Designing a minibinder against a bacterial four-helix bundle

A tyrosine, with its broad aromatic ring and hydrogen-bonding hydroxyl, stood out on the helical face of the target, a bacterial four-helix bundle protein. The binder was a 91-residue miniprotein. All structures and binding changes described here came from computation, not from observation.

Target sequence: MNKITKFEDLLVWQEAMDLVESTYKIFNSSRDYGFLNQIQRSAVSIPSNIAEGYERQTSKEFVQYLYISKGSCGEYRTQLYISRRLNKIEQENFEFLLNKSQKISAMLVKLIKTRRENFS

Starting binder: MSEKERVAAAFREFLRRPGEGTPEDYRVLRAYLRERGISTLAEGLGELADLVLDEELSPEEEAGFAALTARIRAGEESEDFLEYLDEMARR

In silico complex, binder last:
């Protein structure tokens, strides 16, 4: 693992930021502002909780925030499925965002495992 | 079935059907957390989630997990989770 000295160094944080940017770009033309606000909030919550957890004092606190971030991934994925079922997003863009969110969730799992090994 | 596998199963049922689990499932979850000195919602979630970390959750279980973490984000992180589980075990 490369040296990590700040949360911006975390690959999962970088991937989550990419998801946020892609979400804003893909839904840029949406006029369903209520739905848009919800999915953007869920997307932003993912890297926000990673960063907040990293700034906490203990690995146990960090892991708690990583689980919260993982929950935001699930919330985001649900909203993404809703957008697809309501034809608010094209299939290709839906698959792209879905794959990114799943990758982030898997990266969160791996980071959680690593940090739990450092508890004792 | 091992103790950890039983607790994991009870937690997955809790995620699938929040508030509708059997009293035994709630007692299993409560006993596991009490043994570890854990009482808050945030700590309880972390400890129980570790048991299913390597498992693929169903869509219903993922929705339950997301709902639980949303409660923590809403400021319920210090809620006495052991007391909640005990109350649910009595229904």
């Amino acid at each position: 693992m490369n040296k990590i000295t700040k949360f911006e160094d975390l690959l999962v944080w970088q991937e989550a930021m990419d998801l946020v940017e892609s979400t804003y770009k893909i839904f840029n033309s949406s006029r369903d502002y209520g739905f848009l606000n919800q999915i953007q909030r869920s997307a932003v919550s993912i890297p926000s909780n990673i960063a907040e957890g990293y700034e906490r004092q203990t690995s146990k606190e960090f892991v708690q925030y990583l689980y919260i971030s993982k929950g935001s991934c699930g919330e985001y994925r649900t909203q993404l499925y809703i957008s697809r079922r309501l034809n608010k997003i094209e299939q290709e863009n839906f698959e792209f965002l879905l794959n990114k969110s799943q990758k982030i969730s898997a990266m969160l799992v791996k980071l959680i495992k690593t940090r739990r090994e450092n508890f004792s | 079935m091992s103790e950890k596998e039983r607790v994991a199963a009870a937690f997955r049922e809790f995620l699938r059907r929040p508030g509708e689990g059997t009293p035994e499932d709630y007692r299993v979850l409560r006993a596991y957390l009490r043994e570890r000195g854990i009482s808050t919602l945030a700590e309880g979630l972390g400890e129980l989630a570790d048991l299913v970390l390597d498992e693929e959750l169903s869509p219903e279980e993922e929705a339950g997990f997301a709902a639980l973490t949303a409660r923590i984000r809403a400021g319920e992180e210090s809620e006495d989770f052991l007391e909640y589980l005990d109350e649910m075990a009595r229904r």

That tyrosine was the target's Tyr67. Each trial altered the current lead, initially the starting binder, and was compared with it.

The first trial made p.Asp54Tyr in a binder loop, where the aspartate formed a salt bridge with target Lys113. Carrying this mutation, the binder was predicted to attach less firmly. No reliable bound arrangement emerged, and losing the charge that complemented the lysine was a plausible cause.

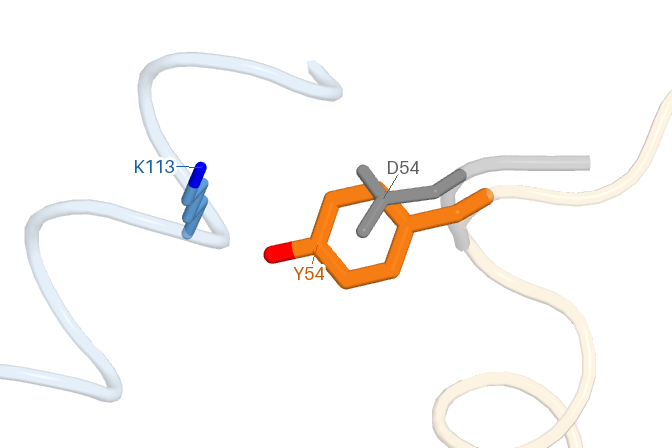
The p.Asp54Tyr mutation beside target Lys113, with the old side chain gray, the new one orange and target residues blue. In every panel, a dashed line is a polar contact in that particular model; a bond that most other predictions lack is treated as absent in the text.

Next came p.Thr69Ala in binder helix 4, where threonine rested against target Ile68 and Gly71. The binder bearing it was predicted to stick worse than the current lead. Its placement was uncertain, so the contacts offered no explanation.

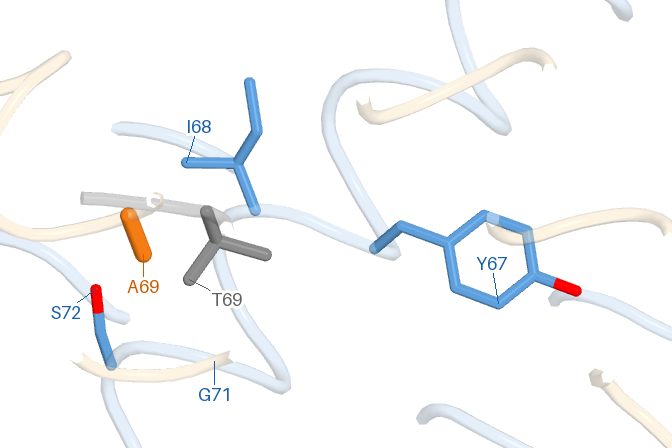
The p.Thr69Ala mutation with target Tyr67, Ile68, Gly71 and Ser72.

The third trial combined p.Thr69Ala with p.Gly46Ala in binder helix 3, where the glycine only grazed target Tyr67. Here the pair raised predicted binding, and both mutations entered the lead. Ala46 packed against target Gln64 and Tyr67, while Ala69 kept the threonine's partners. Since p.Thr69Ala alone had lowered predicted binding, the gain probably depended on Ala46, whose methyl group could both fill space and steady the helix.

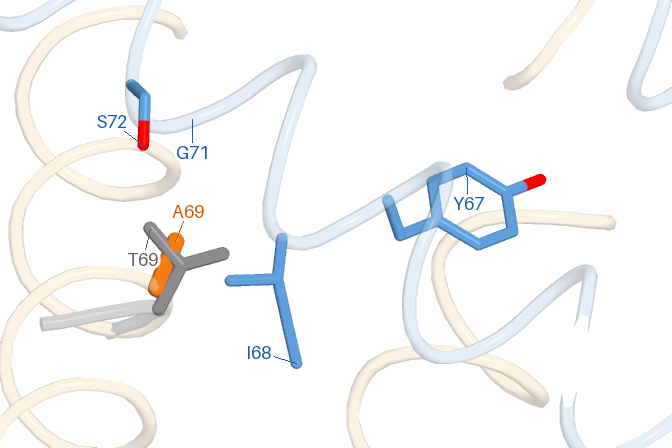
The p.Thr69Ala mutation of the pair, with target Tyr67, Ile68, Gly71 and Ser72.

Also in helix 3, p.Ala49Leu replaced an alanine lying against target Tyr67. According to the prediction, it made the binder far worse at holding the target. The complex could not be modelled with confidence; perhaps leucine was too large to fit beside the ring.

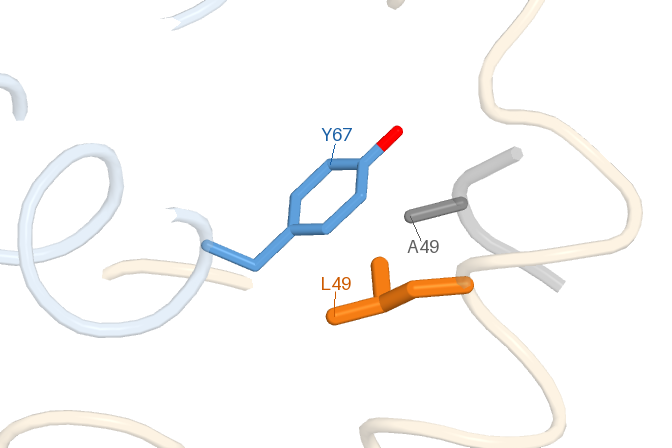
The p.Ala49Leu mutation beside target Tyr67.

The same alanine, still against Tyr67, then underwent p.Ala49Gly. With this mutation, the modelled complex seemed more tightly bound, and it became the current lead. Gly49 only brushed the tyrosine. Elsewhere, binder Glu43 gained a salt bridge to target Lys60, and binder Asp50 stopped packing against target Arg116. Together with the leucine result, this suggested that the tyrosine needed room at position 49.

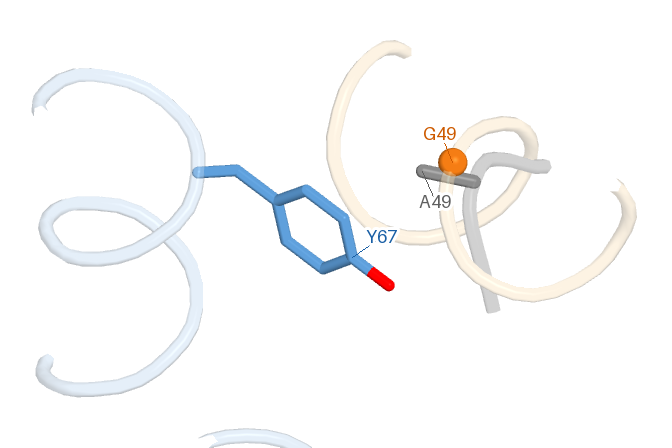
The p.Ala49Gly mutation beside target Tyr67.

Back in helix 4, p.Ala69Ile replaced the alanine touching target Ile68 and Gly71. Carrying it, the binder was expected to attach far less firmly. No dependable binding position was found. Threonine and alanine had each been accommodated, so the larger isoleucine may have crowded the target helix.

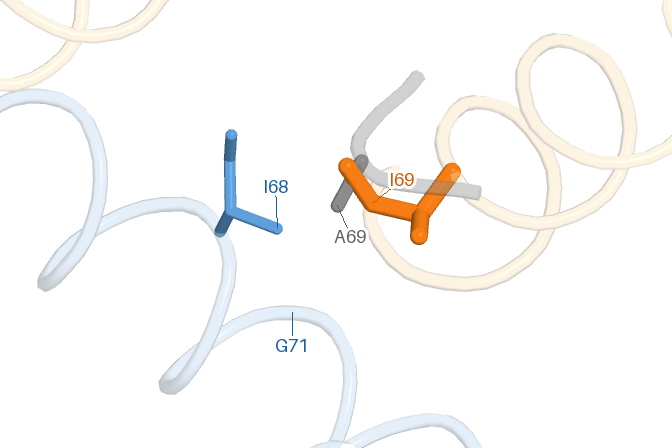
The p.Ala69Ile mutation with target Ile68 and Gly71.

The mutation p.Glu43His replaced the helix 3 glutamate paired with target Lys60. The binder bearing it was predicted to stick worse than the current lead. Histidine packed against and hydrogen-bonded to target Gln64, and binder Asp50 again packed against target Arg116. These contacts apparently did not repay the lost salt bridge.

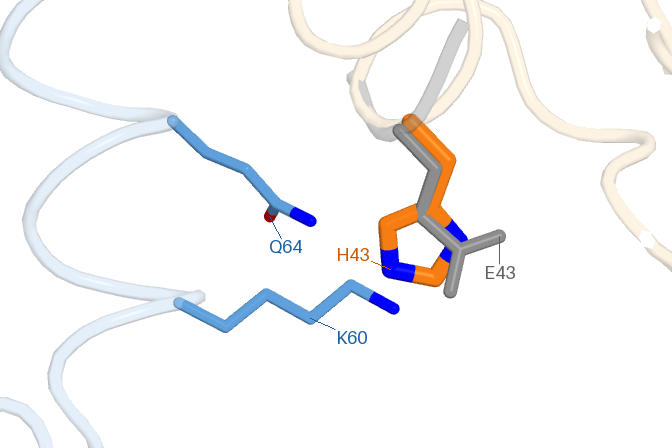
The p.Glu43His mutation with target Lys60 and Gln64.

That Lys60-paired glutamate was next changed by p.Glu43Met. Here the mutation lowered predicted binding. Methionine made only glancing contact with target Gln64. Neither replacement offered a negative charge, which suggested that an acid suited this lysine-bearing edge of the site.

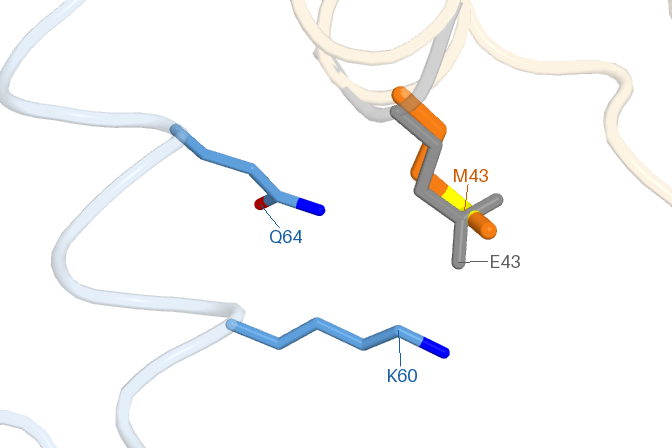
The p.Glu43Met mutation with target Lys60 and Gln64.

In helix 3, p.Asp50Glu lengthened a residue that formed hydrogen bonds with target Tyr67, including through backbone, and a salt bridge with target Arg116. According to the prediction, it made the binder far worse at holding the target. Glutamate kept those interactions and added packing against both partners, but binder Glu43 lost its bridge to target Lys60. The extra methylene may have shifted the helix, though the contacts hardly explained so large a drop.

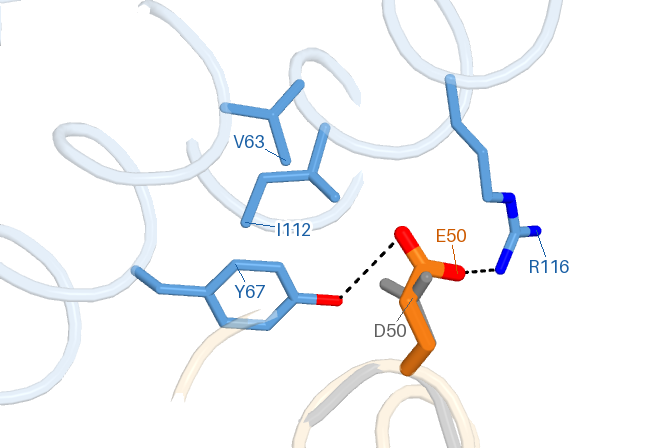
The p.Asp50Glu mutation with target Val63, Tyr67, Ile112 and Arg116.

The mutation p.Glu62Lys reversed the charge of a helix 4 residue that paired with target Arg77. With it, the complex seemed far more loosely bound in the prediction. The binder could not be placed reliably, plausibly because attraction to the arginine had become repulsion.

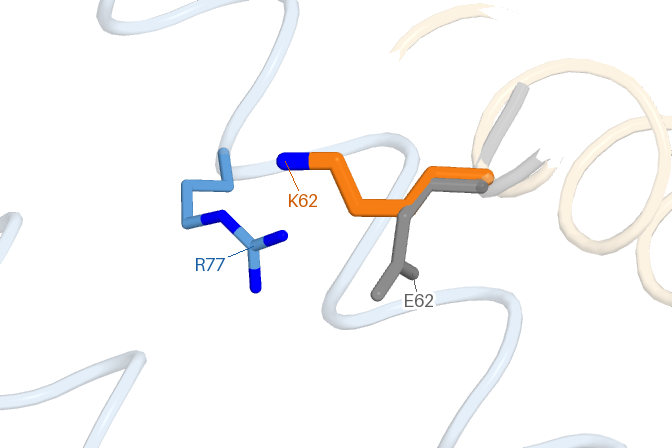
The p.Glu62Lys variant laid onto the earlier design's pose, beside target Arg77.

In the binder loop, p.Leu53Phe replaced a leucine nestled against target Tyr67, Val109, Ile112 and Lys113. Carrying this mutation, the binder was predicted to attach far less firmly. No convincing complex resulted. Phenylalanine was also hydrophobic, but its rigid ring probably did not fit a patch that suited leucine.

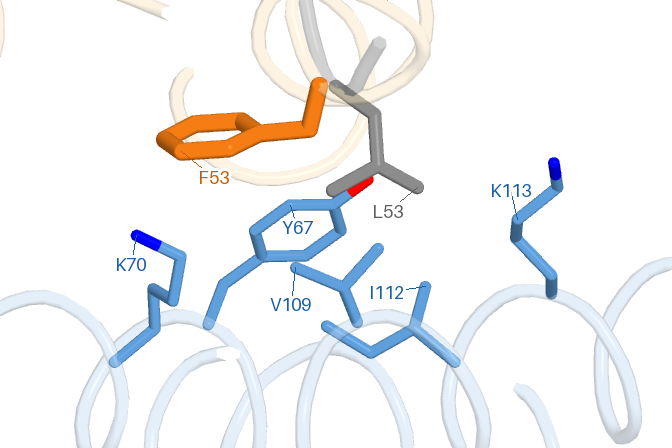
The p.Leu53Phe mutation with target Tyr67, Lys70, Val109, Ile112 and Lys113.

Then p.Ala42Arg replaced a helix 3 alanine that scarcely reached target Gln64. The binder bearing it was predicted to stick better than the current lead, and took its place. Arginine hydrogen-bonded to Gln64 and lay against target Gln64, Tyr65 and Ile68. Binder Leu45 gained packing on Tyr67, Gly49 a backbone hydrogen bond to Tyr67, and Asp50 packing on Arg116. The broader contact apparently outweighed both the nearby positive charge of target Arg56 and the loss of the bridge from binder Glu43 to Lys60.

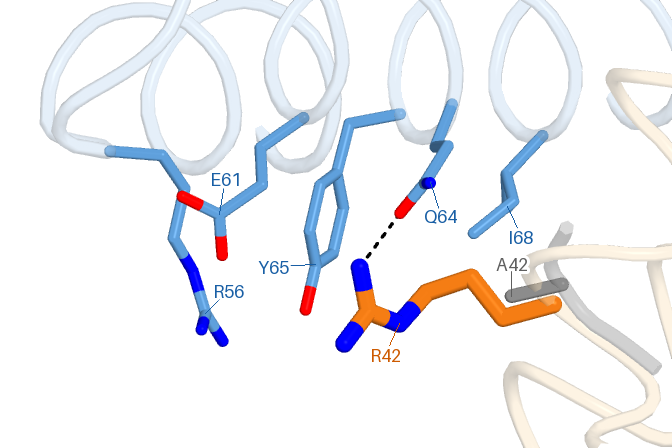
The p.Ala42Arg mutation with target Arg56, Glu61, Gln64, Tyr65 and Ile68.

The loop leucine against target Tyr67, Val109, Ile112 and Lys113 next underwent p.Leu53Glu. Here predicted binding fell sharply. Glutamate hydrogen-bonded to Tyr67, packed against Lys113 and formed a salt bridge with target Arg116, but left Val109 and Ile112. Polar contacts seemed a poor substitute for covering that greasy patch; given the phenylalanine result, both shape and hydrophobicity probably mattered.

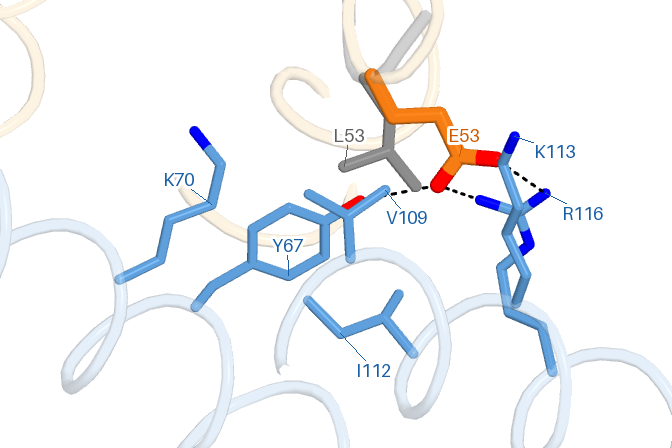
The p.Leu53Glu mutation with target Tyr67, Lys70, Val109, Ile112, Lys113 and Arg116.

In helix 3, p.Leu45Glu replaced a leucine resting on target Tyr67. According to the prediction, it made the binder far worse at holding the target. The bound structure was uncertain, but burying a carboxylate in place of a nonpolar side chain would likely have been costly.

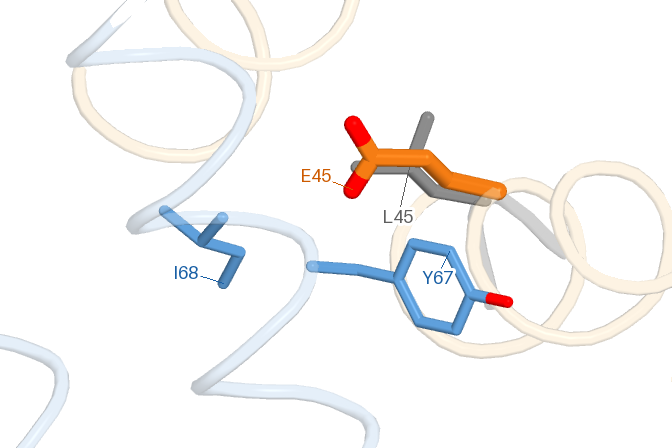
The p.Leu45Glu mutation with target Tyr67 and Ile68.

The mutation p.Glu79Arg changed a binder loop residue that had no persistent contact with the target. With it, the modelled complex seemed more tightly bound, and the mutation was carried forward. Arginine made no lasting contact either, and binder Ala69 lost its packing against target Ile68. The contacts did not explain the gain.

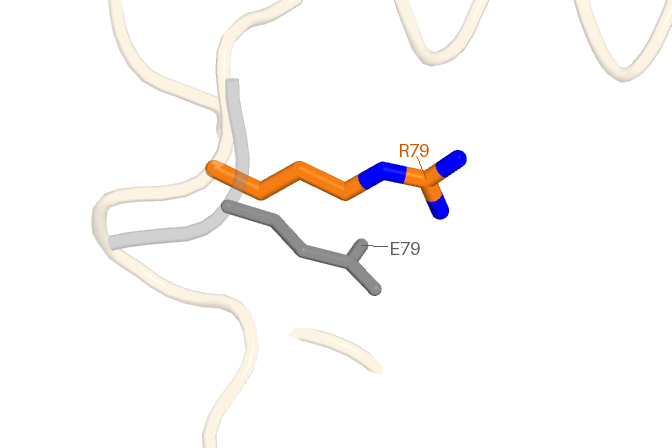
The p.Glu79Arg mutation, with no target residue close enough to be drawn.

In helix 4, p.Phe65Leu replaced a ring lying against target Tyr67 and Gly71. Carrying it, the binder was predicted to attach less firmly. Leucine lost both contacts and just skimmed target Lys70. A flat ring probably covered the surface left open by the glycine better than a shorter, branched chain could.

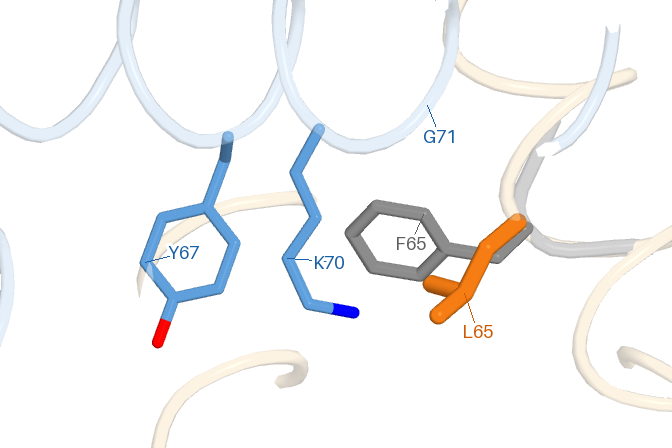
The p.Phe65Leu mutation with target Tyr67, Lys70 and Gly71.

The best design overall carried p.Ala42Arg, p.Gly46Ala, p.Ala49Gly, p.Thr69Ala and p.Glu79Arg. It was predicted to bind far better than the starting binder, and its interface was modelled with confidence.

Final binder: MSEKERVAAAFREFLRRPGEGTPEDYRVLRAYLRERGISTLREGLAELGDLVLDEELSPEEEAGFAALAARIRAGEESRDFLEYLDEMARR

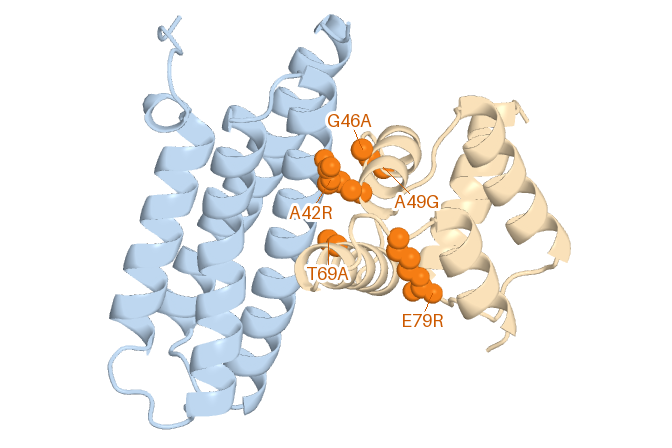
The whole final complex, with the target pale blue, the binder pale orange and side chains that differ from the start as orange spheres.

The predictions favored a binder that closely surrounded target Tyr67: leucine at binder position 45, alanine at 46, glycine at 49, aspartate at 50 and phenylalanine at 65. Binder Leu53 extended this core onto target Val109 and Ile112, while Arg42 reached across target Gln64, Tyr65 and Ile68. Binder Ile72 and Arg73 also covered Ile68, though neither was varied.

Around the core, the predictions favored complementary charges: binder Asp50 with target Arg116, Asp54 with Lys113, and Glu62 with Arg77. Binder Glu47 also paired with Arg116, and Arg73 with target Glu75, both untested. Glutamate was preferred at binder position 43 while it reached Lys60, and arginine at 79 for no evident reason. The changes to avoid, by these predictions, were added bulk at binder positions 49, 50, 53 and 69, acids in place of the leucines at 45 and 53, loss of the ring at 65, and removal or reversal of the acids facing the target's basic residues.